The starting design was an antibody Fv against the iron-only hydrogenase system regulator from Bacillota, and it sat across a face of the target made of helices and strands.

Target sequence: MEERVAIIGIFITDSSAAAKVNDLLHEYSDCIIGRMGVPCREKSMNIISIIVSAEPGRISALSGRLGRIEGISSKAMQAQVKPGASS

Starting design: VH: QVQLVQSGAEVKKPGASVKVSCKASGYRFAFSAMHWVRQAPGQGLEWMGYIKPYFDETNYHQNFKDRVTMTRDTSISTAYMELSRLRSDDTAVYYCARESHYGYIPSGFDPWGQGTTVTVSS VL: DIVMSQSPSSLSASVGDRVTITCKSSQSLYDALFGKNLLAWYQQKPGKSPKLLIYWADKLESGVPDRFSGSGSGTDFTLTISSLQPEDFATYYCQQYLYGFTFGQGTKLEIK

In silico complex, binder last:
Amino acid sequence: MEERVAIIGIFITDSSAAAKVNDLLHEYSDCIIGRMGVPCREKSMNIISIIVSAEPGRISALSGRLGRIEGISSKAMQAQVKPGASS
Amino acid sequence: QVQLVQSGAEVKKPGASVKVSCKASGYRFAFSAMHWVRQAPGQGLEWMGYIKPYFDETNYHQNFKDRVTMTRDTSISTAYMELSRLRSDDTAVYYCARESHYGYIPSGFDPWGQGTTVTVSS
Amino acid sequence: DIVMSQSPSSLSASVGDRVTITCKSSQSLYDALFGKNLLAWYQQKPGKSPKLLIYWADKLESGVPDRFSGSGSGTDFTLTISSLQPEDFATYYCQQYLYGFTFGQGTKLEIK
Repeated sequence: MEERVAIIGIFITDSSAAAKVNDLLHEYSDCIIGRMGVPCREKSMNIISIIVSAEPGRISALSGRLGRIEGISSKAMQAQVKPGASS
Repeated sequence: QVQLVQSGAEVKKPGASVKVSCKASGYRFAFSAMHWVRQAPGQGLEWMGYIKPYFDETNYHQNFKDRVTMTRDTSISTAYMELSRLRSDDTAVYYCARESHYGYIPSGFDPWGQGTTVTVSS
Repeated sequence: DIVMSQSPSSLSASVGDRVTITCKSSQSLYDALFGKNLLAWYQQKPGKSPKLLIYWADKLESGVPDRFSGSGSGTDFTLTISSLQPEDFATYYCQQYLYGFTFGQGTKLEIK
């Protein structure tokens, strides 16, 4: 199956959600290829970014599950690649 | 079971190069950084650098930057460390070690390879 | 570079003893993003590779006996073995992994 690369940005405004986010990311550890984050105390948030490589359905599932966590916002951006014959 | 298996012991003369291999199994090799750490006889652990295999990203400690090259072949889940212009004080056991994470957060090095003894003598 | 200093450099102890090993870093190891101290403890027996015992300063790695514990925050950290067993005689290393990767010089724990 064809894997796609995506960047998922996650803004954590409720610190009690951080553990839930990290536990969810642990379930998807087999597709995380990059990790970056900074605290932003001036805006009362933590900002993390992950780079994932997975089938598009799995990326959508992770993004959807992140969206159900209160106290965060997230956006996924897939790398723009030309489709193969079947994509 | 995650395993790292390294190539066998090497004996080299000063001025030569050595290339140590580290074959990974039990996890997606490309998705975790591989670190190299050496230990001279009777001494502590010295971090040399890492490679992140997916994008072929390397980071070398200043002390090795001009003599070390870390590479990988993802098709056989193998990382390599090559150290050139060897000196007698490069005699050490060389370890590979996988960077571990819980979710986003790094959690140390686990597992380690069994080590490769490199002896540099005239 | 962050300097990691372990104390003592060596110690002798008997089976059943409680021992403590300290590790001090030249900078705080606290990662404010997730509230963790990025410090690990490793055990190394002669002729063997290091084995991860503790990460995040106080979290026990899976499969490690609960007689091992870690504590501390910021710059000062402690590894404690509550009741020494024969298999615990080894060299112990702390490691910071917040600002690069630096090991302490090691603490050799020998049988008395």

The structures and outcomes here are all predictions, with no measured affinities behind them. Numbering is sequential along each chain.

CDR-H3 held the centre, with VH residues 101 to 105 lying around target N22, H26 and R35. On one side, VH R28, F31, Y54 and F55 covered the patch around target E3, D30, I33 and S53. On the other, VL L33 and F34 reached the strands near target V38 and I48.

## Variant 1: VL 33

Swapping L to N at position 33 of VL ranked lower than the start. The leucine had packed against target G37, V38 and N46, with a backbone hydrogen bond to N46. Asparagine touched only target V38 and P39, and its polar amide probably suited this largely nonpolar patch less well. The start remained the working design.

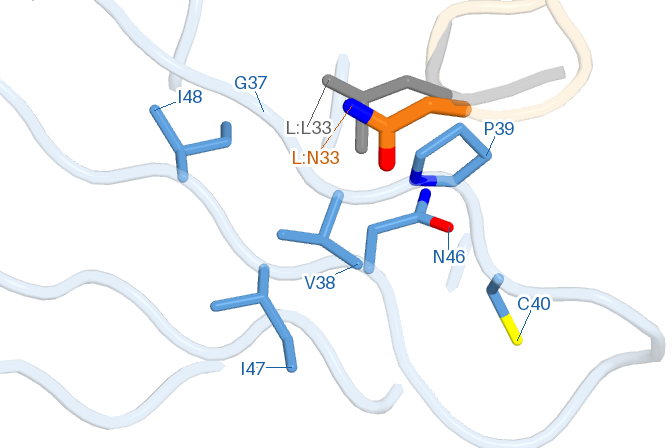
L to N at VL position 33 near target G37, V38, P39 and N46, with the old side chain gray, the new one orange and target residues blue. Each close-up shows one of several predicted models, with close polar atoms joined by dashes; the text follows the consensus of the predictions, so the two can differ.

## Variant 2: VH 28 and 102

Two VH swaps, R to G at position 28 and Y to K at position 102, were together predicted to be strongly deleterious. VH R28 had formed a salt bridge with target E3 and a hydrogen bond to the D30 backbone. VH Y102 had hydrogen-bonded to target D23 and rested against H26. The variant had no reliable pose, and either loss could have mattered.

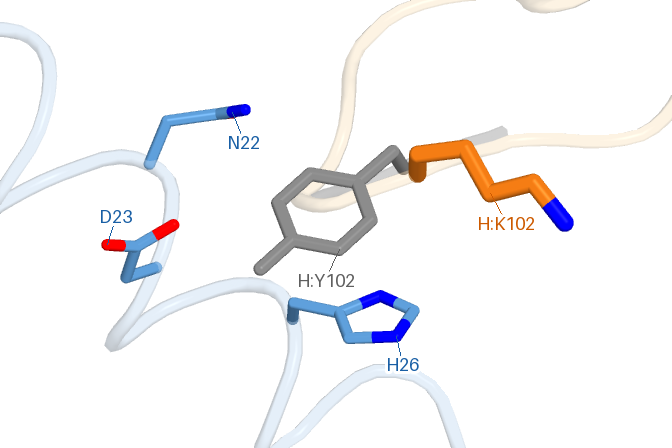
Y to K at VH position 102, overlaid on the earlier pose beside target N22, D23 and H26.

## Variant 3: VL 33

With L to I at position 33 of VL, the Fv was predicted to bind more tightly. Isoleucine kept the packing against target G37, V38 and N46 and added P39 and I48, while VL F34 gained target N22. The backbone hydrogen bond to target N46 disappeared, so a better fit of the beta-branched side chain apparently outweighed it. This became the working design.

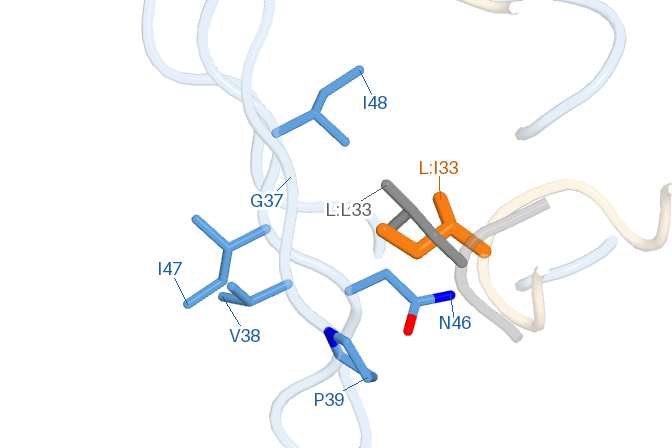
L to I at VL position 33, among target G37, V38, P39, N46 and I48.

## Variant 4: VH 28 and 102

Pairing R to K at position 28 with Y to K at position 102, both in VH, ranked far below the working design. No dependable pose emerged, even with a positive charge still available for target E3. That cast suspicion on VH K102, shared with variant 2, without isolating it.

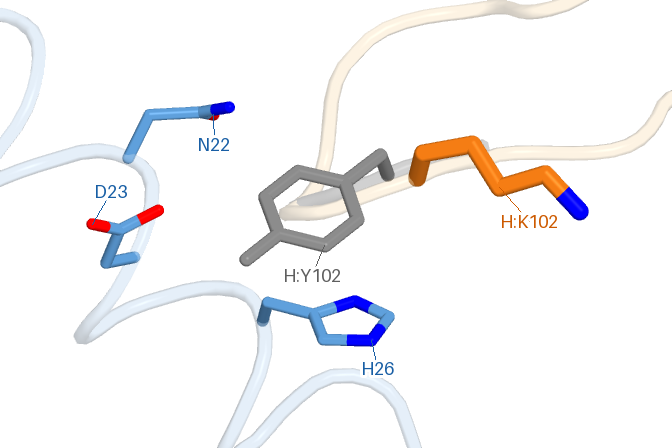
Y to K at VH position 102, placed on the earlier pose with target N22, D23 and H26.

## Variant 5: VH 102 and VL 33

Y to A at position 102 of VH plus I to D at position 33 of VL gave much weaker predicted binding. Alanine removed the ring that had lain against target D23 and H26, and aspartate brought a charge to the patch around target V38. Both were plausible causes, but the complex could not be modelled with confidence.

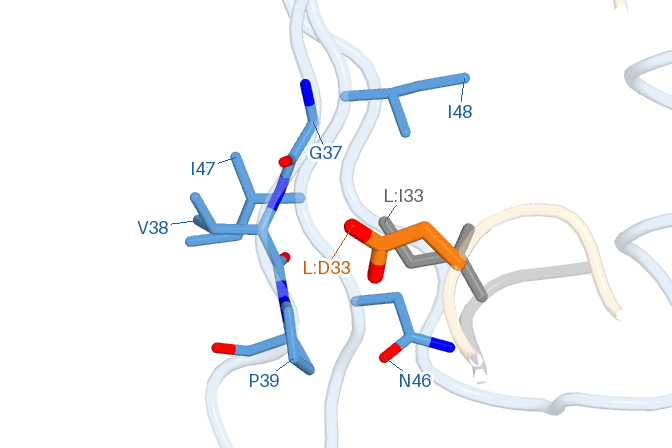
I to D at VL position 33, superimposed on the earlier pose near target V38, P39 and I48.

## Variant 6: VH 31

The swap of F to Y at position 31 of VH was predicted to be deleterious. Phenylalanine had touched target D30, C31, I33 and S53. Tyrosine kept the first three and hydrogen-bonded to target E3 and S53, while VH F55 gained target I51. These added contacts did not explain the drop.

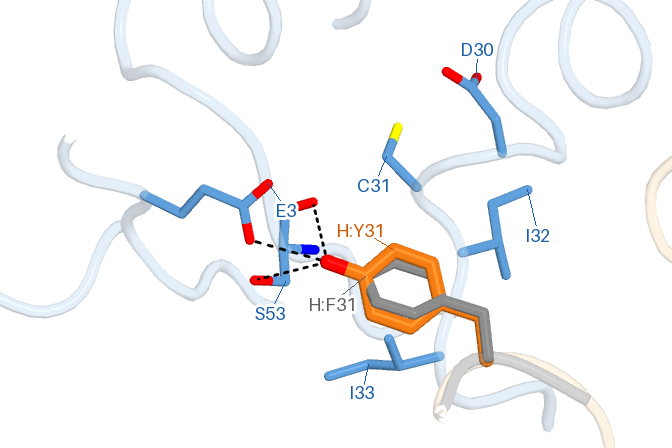
F to Y at VH position 31, with target E3, D30, C31, I33 and S53.

## Variant 7: VH 102

On its own, Y to R at position 102 of VH ranked far lower and left no trustworthy pose. Arginine might have seemed a natural partner for target D23, but the site appeared to need tyrosine's combination of ring packing and hydrogen bonding. That reading also fitted the lysine and alanine variants.

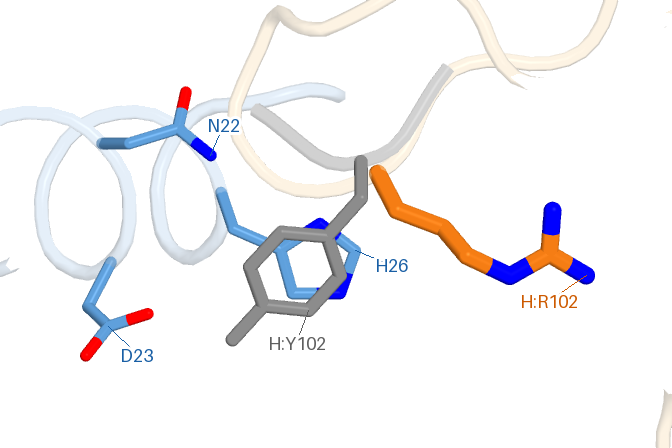
Y to R at VH position 102, set on the earlier pose beside target N22, D23 and H26.

## Variant 8: VH 104 and VL 30

Combining Y to G at position 104 of VH with Y to L at position 30 of VL was predicted to weaken binding greatly. In the working design, VH Y104 had packed against target R35, M36 and I48 and hydrogen-bonded to the M36 and G37 backbone. VL Y30 had no steady target contact. Losing the VH ring was the likelier cause, though the swaps were not separated and the pose was uncertain.

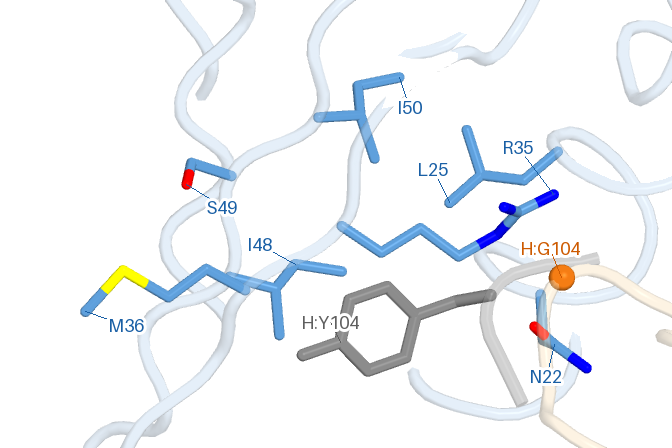
Y to G at VH position 104, overlaid on the earlier pose among target N22, R35, M36 and I48.

## Variant 9: VL 34

Changing F to T at position 34 of VL sent the design far down the ranking. The phenyl ring had spanned target A18 and N22 on the helix and I48 on a strand. Threonine was probably too small to bridge them, although no reliable pose was available to show it.

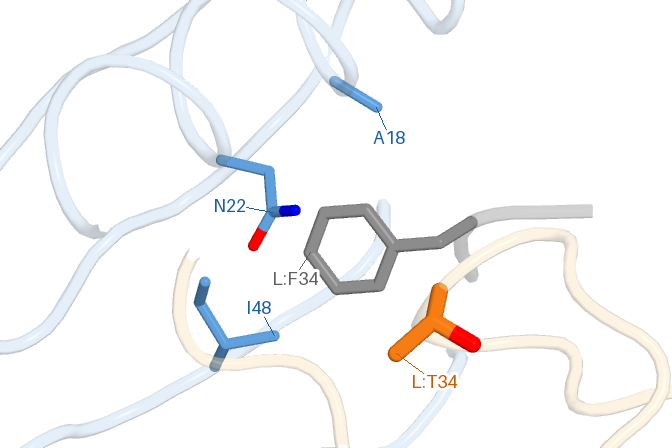
F to T at VL position 34, placed on the earlier pose with target A18, N22 and I48.

## Variant 10: VH 54 and 104

The VH pair of Y to F at position 54 and Y to G at position 104 ranked much lower, with no convincing pose. The first swap removed the hydroxyl from a residue that had hydrogen-bonded to target S53. The second took away the ring beside target R35 and M36. The result echoed variant 8, leaving the cost of VH F54 alone unknown.

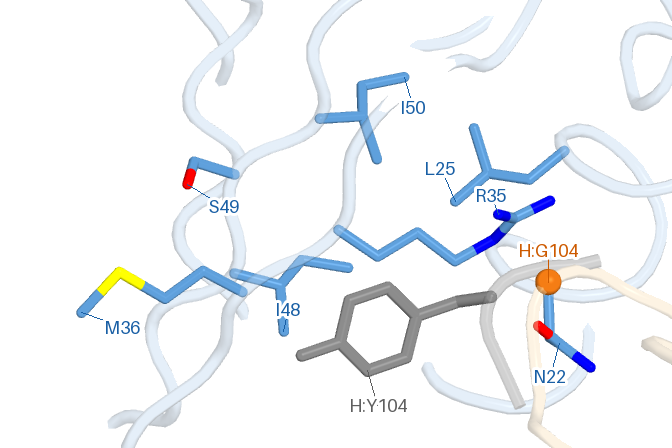
Y to G at VH position 104, superimposed on the earlier pose near target L25, R35, M36 and I48.

## Variant 11: VH 103 and VL 33

G to D at position 103 of VH, together with I to L at position 33 of VL, was predicted to be highly deleterious. The VH G103 backbone had hydrogen-bonded to target H26 and R35, perhaps leaving no room for a side chain. The pose was unresolved, but leucine had been tolerated in the start, so the VL reversion seemed unlikely to explain the whole fall.

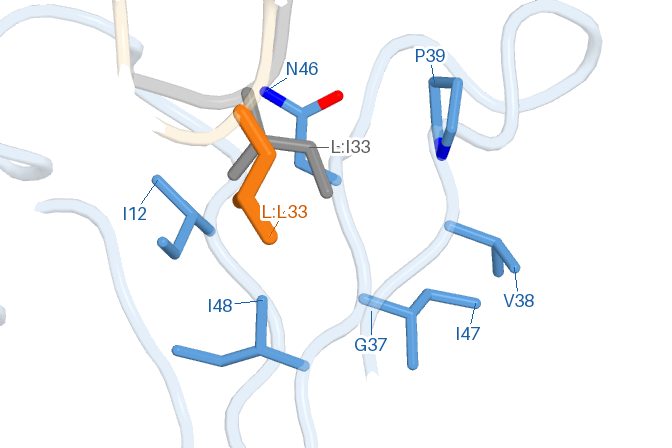
I to L at VL position 33, set on the earlier pose among target V38, P39, N46 and I48.

## Variant 12: VH 104 and VL 33

A variant carrying Y to S at position 104 of VH and I to L at position 33 of VL was predicted to bind far more weakly. It could not be placed reliably. Serine kept a hydroxyl but presumably lacked the reach and bulk to meet target M36 and I48, and the leucine may have added to the loss.

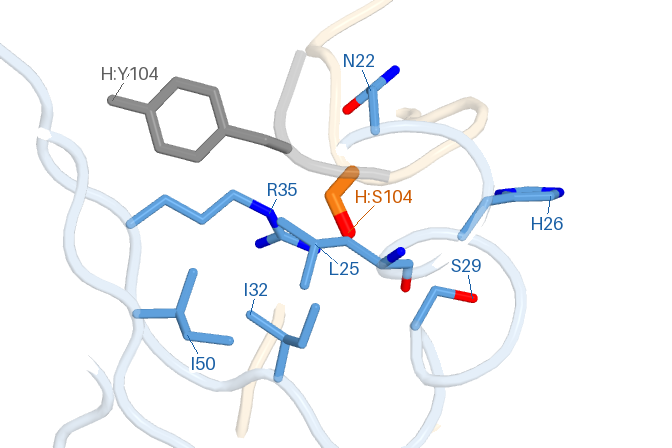
Y to S at VH position 104, overlaid on the earlier pose near target N22, L25, H26 and R35.

## Variant 13: VH 103

The single swap of G to R at position 103 of VH ranked far lower. No firm pose remained to compare with glycine's hydrogen bonds to target H26 and R35. Since variants with either charge here fared badly, crowding or a backbone shape requiring glycine seemed likelier than an electrostatic cause.

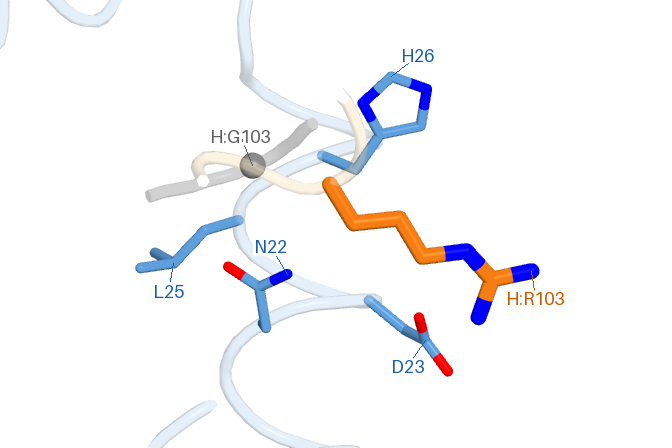
G to R at VH position 103, placed on the earlier pose beside target N22, D23, L25 and H26.

## Variant 14: VH 31

The swap of F to H at position 31 of VH was predicted to be beneficial. Histidine still lay against target C31 and I33, gave up S53 and formed a hydrogen bond to the D30 backbone. A compact polar ring may have suited this spot better than phenylalanine or the larger tyrosine. It joined VL I33 in the working design.

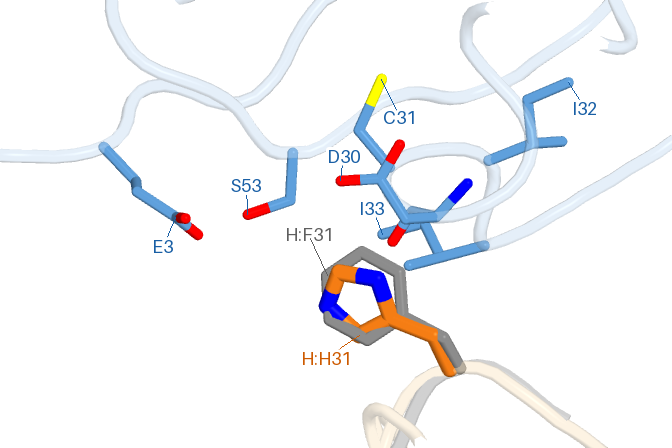
F to H at VH position 31, with target D30, C31, I33 and S53.

## Variant 15: VL 32 and 99

Two VL swaps, A to E at position 32 and Y to D at position 99, together ranked higher. Alanine had touched target P39, whereas glutamate formed a salt bridge with target R41. VH Y54 also picked up target V5. Neither residue at VL position 99 made steady contact, so the new charge pair was a plausible but unisolated explanation. Both swaps were kept.

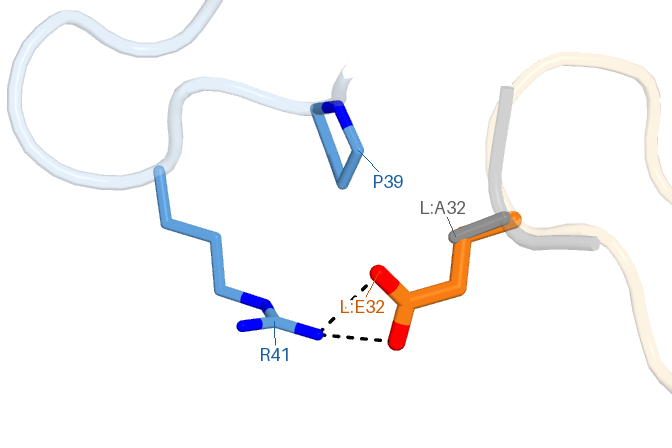
A to E at VL position 32, beside target P39 and R41.

## What the target wants

Variant 15 was the best overall and ranked far above the start, carrying VH H31 and VL E32, I33 and D99 in a confidently modelled complex.

Final design: VH: QVQLVQSGAEVKKPGASVKVSCKASGYRFAHSAMHWVRQAPGQGLEWMGYIKPYFDETNYHQNFKDRVTMTRDTSISTAYMELSRLRSDDTAVYYCARESHYGYIPSGFDPWGQGTTVTVSS VL: DIVMSQSPSSLSASVGDRVTITCKSSQSLYDEIFGKNLLAWYQQKPGKSPKLLIYWADKLESGVPDRFSGSGSGTDFTLTISSLQPEDFATYYCQQYLDGFTFGQGTKLEIK

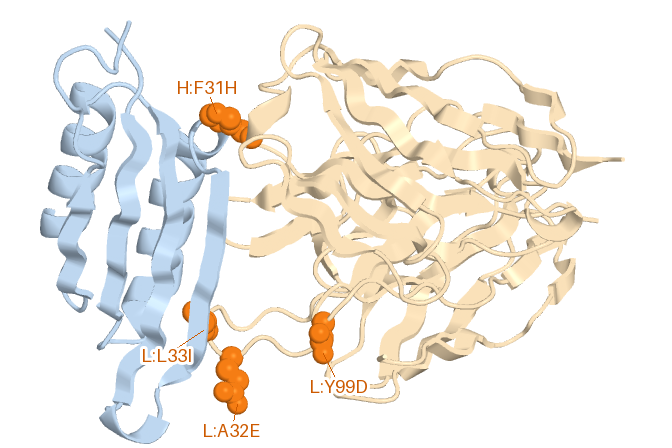
The whole final complex, with the target pale blue, the binder pale orange and side chains that differ from the start as orange spheres.

The predictions favored an intact CDR-H3 core: tyrosine at VH 102 against target D23 and H26, glycine at VH 103 for a close backbone approach, and probably tyrosine at VH 104, which was only changed in pairs. In CDR-L1 they favored isoleucine at VL 33 on the nonpolar strand patch and phenylalanine at VL 34 between helix and strand.

At the edges, the preferred design had a small polar ring at VH 31 and complementary charges, with VH R28 facing target E3 and VL E32 facing target R41, although neither charge was tested alone. The predictions argued against charged residues at VH 102 or 103, small replacements for the central aromatics, polar side chains at VL 33, and a larger ring at VH 31, even one that added hydrogen bonds.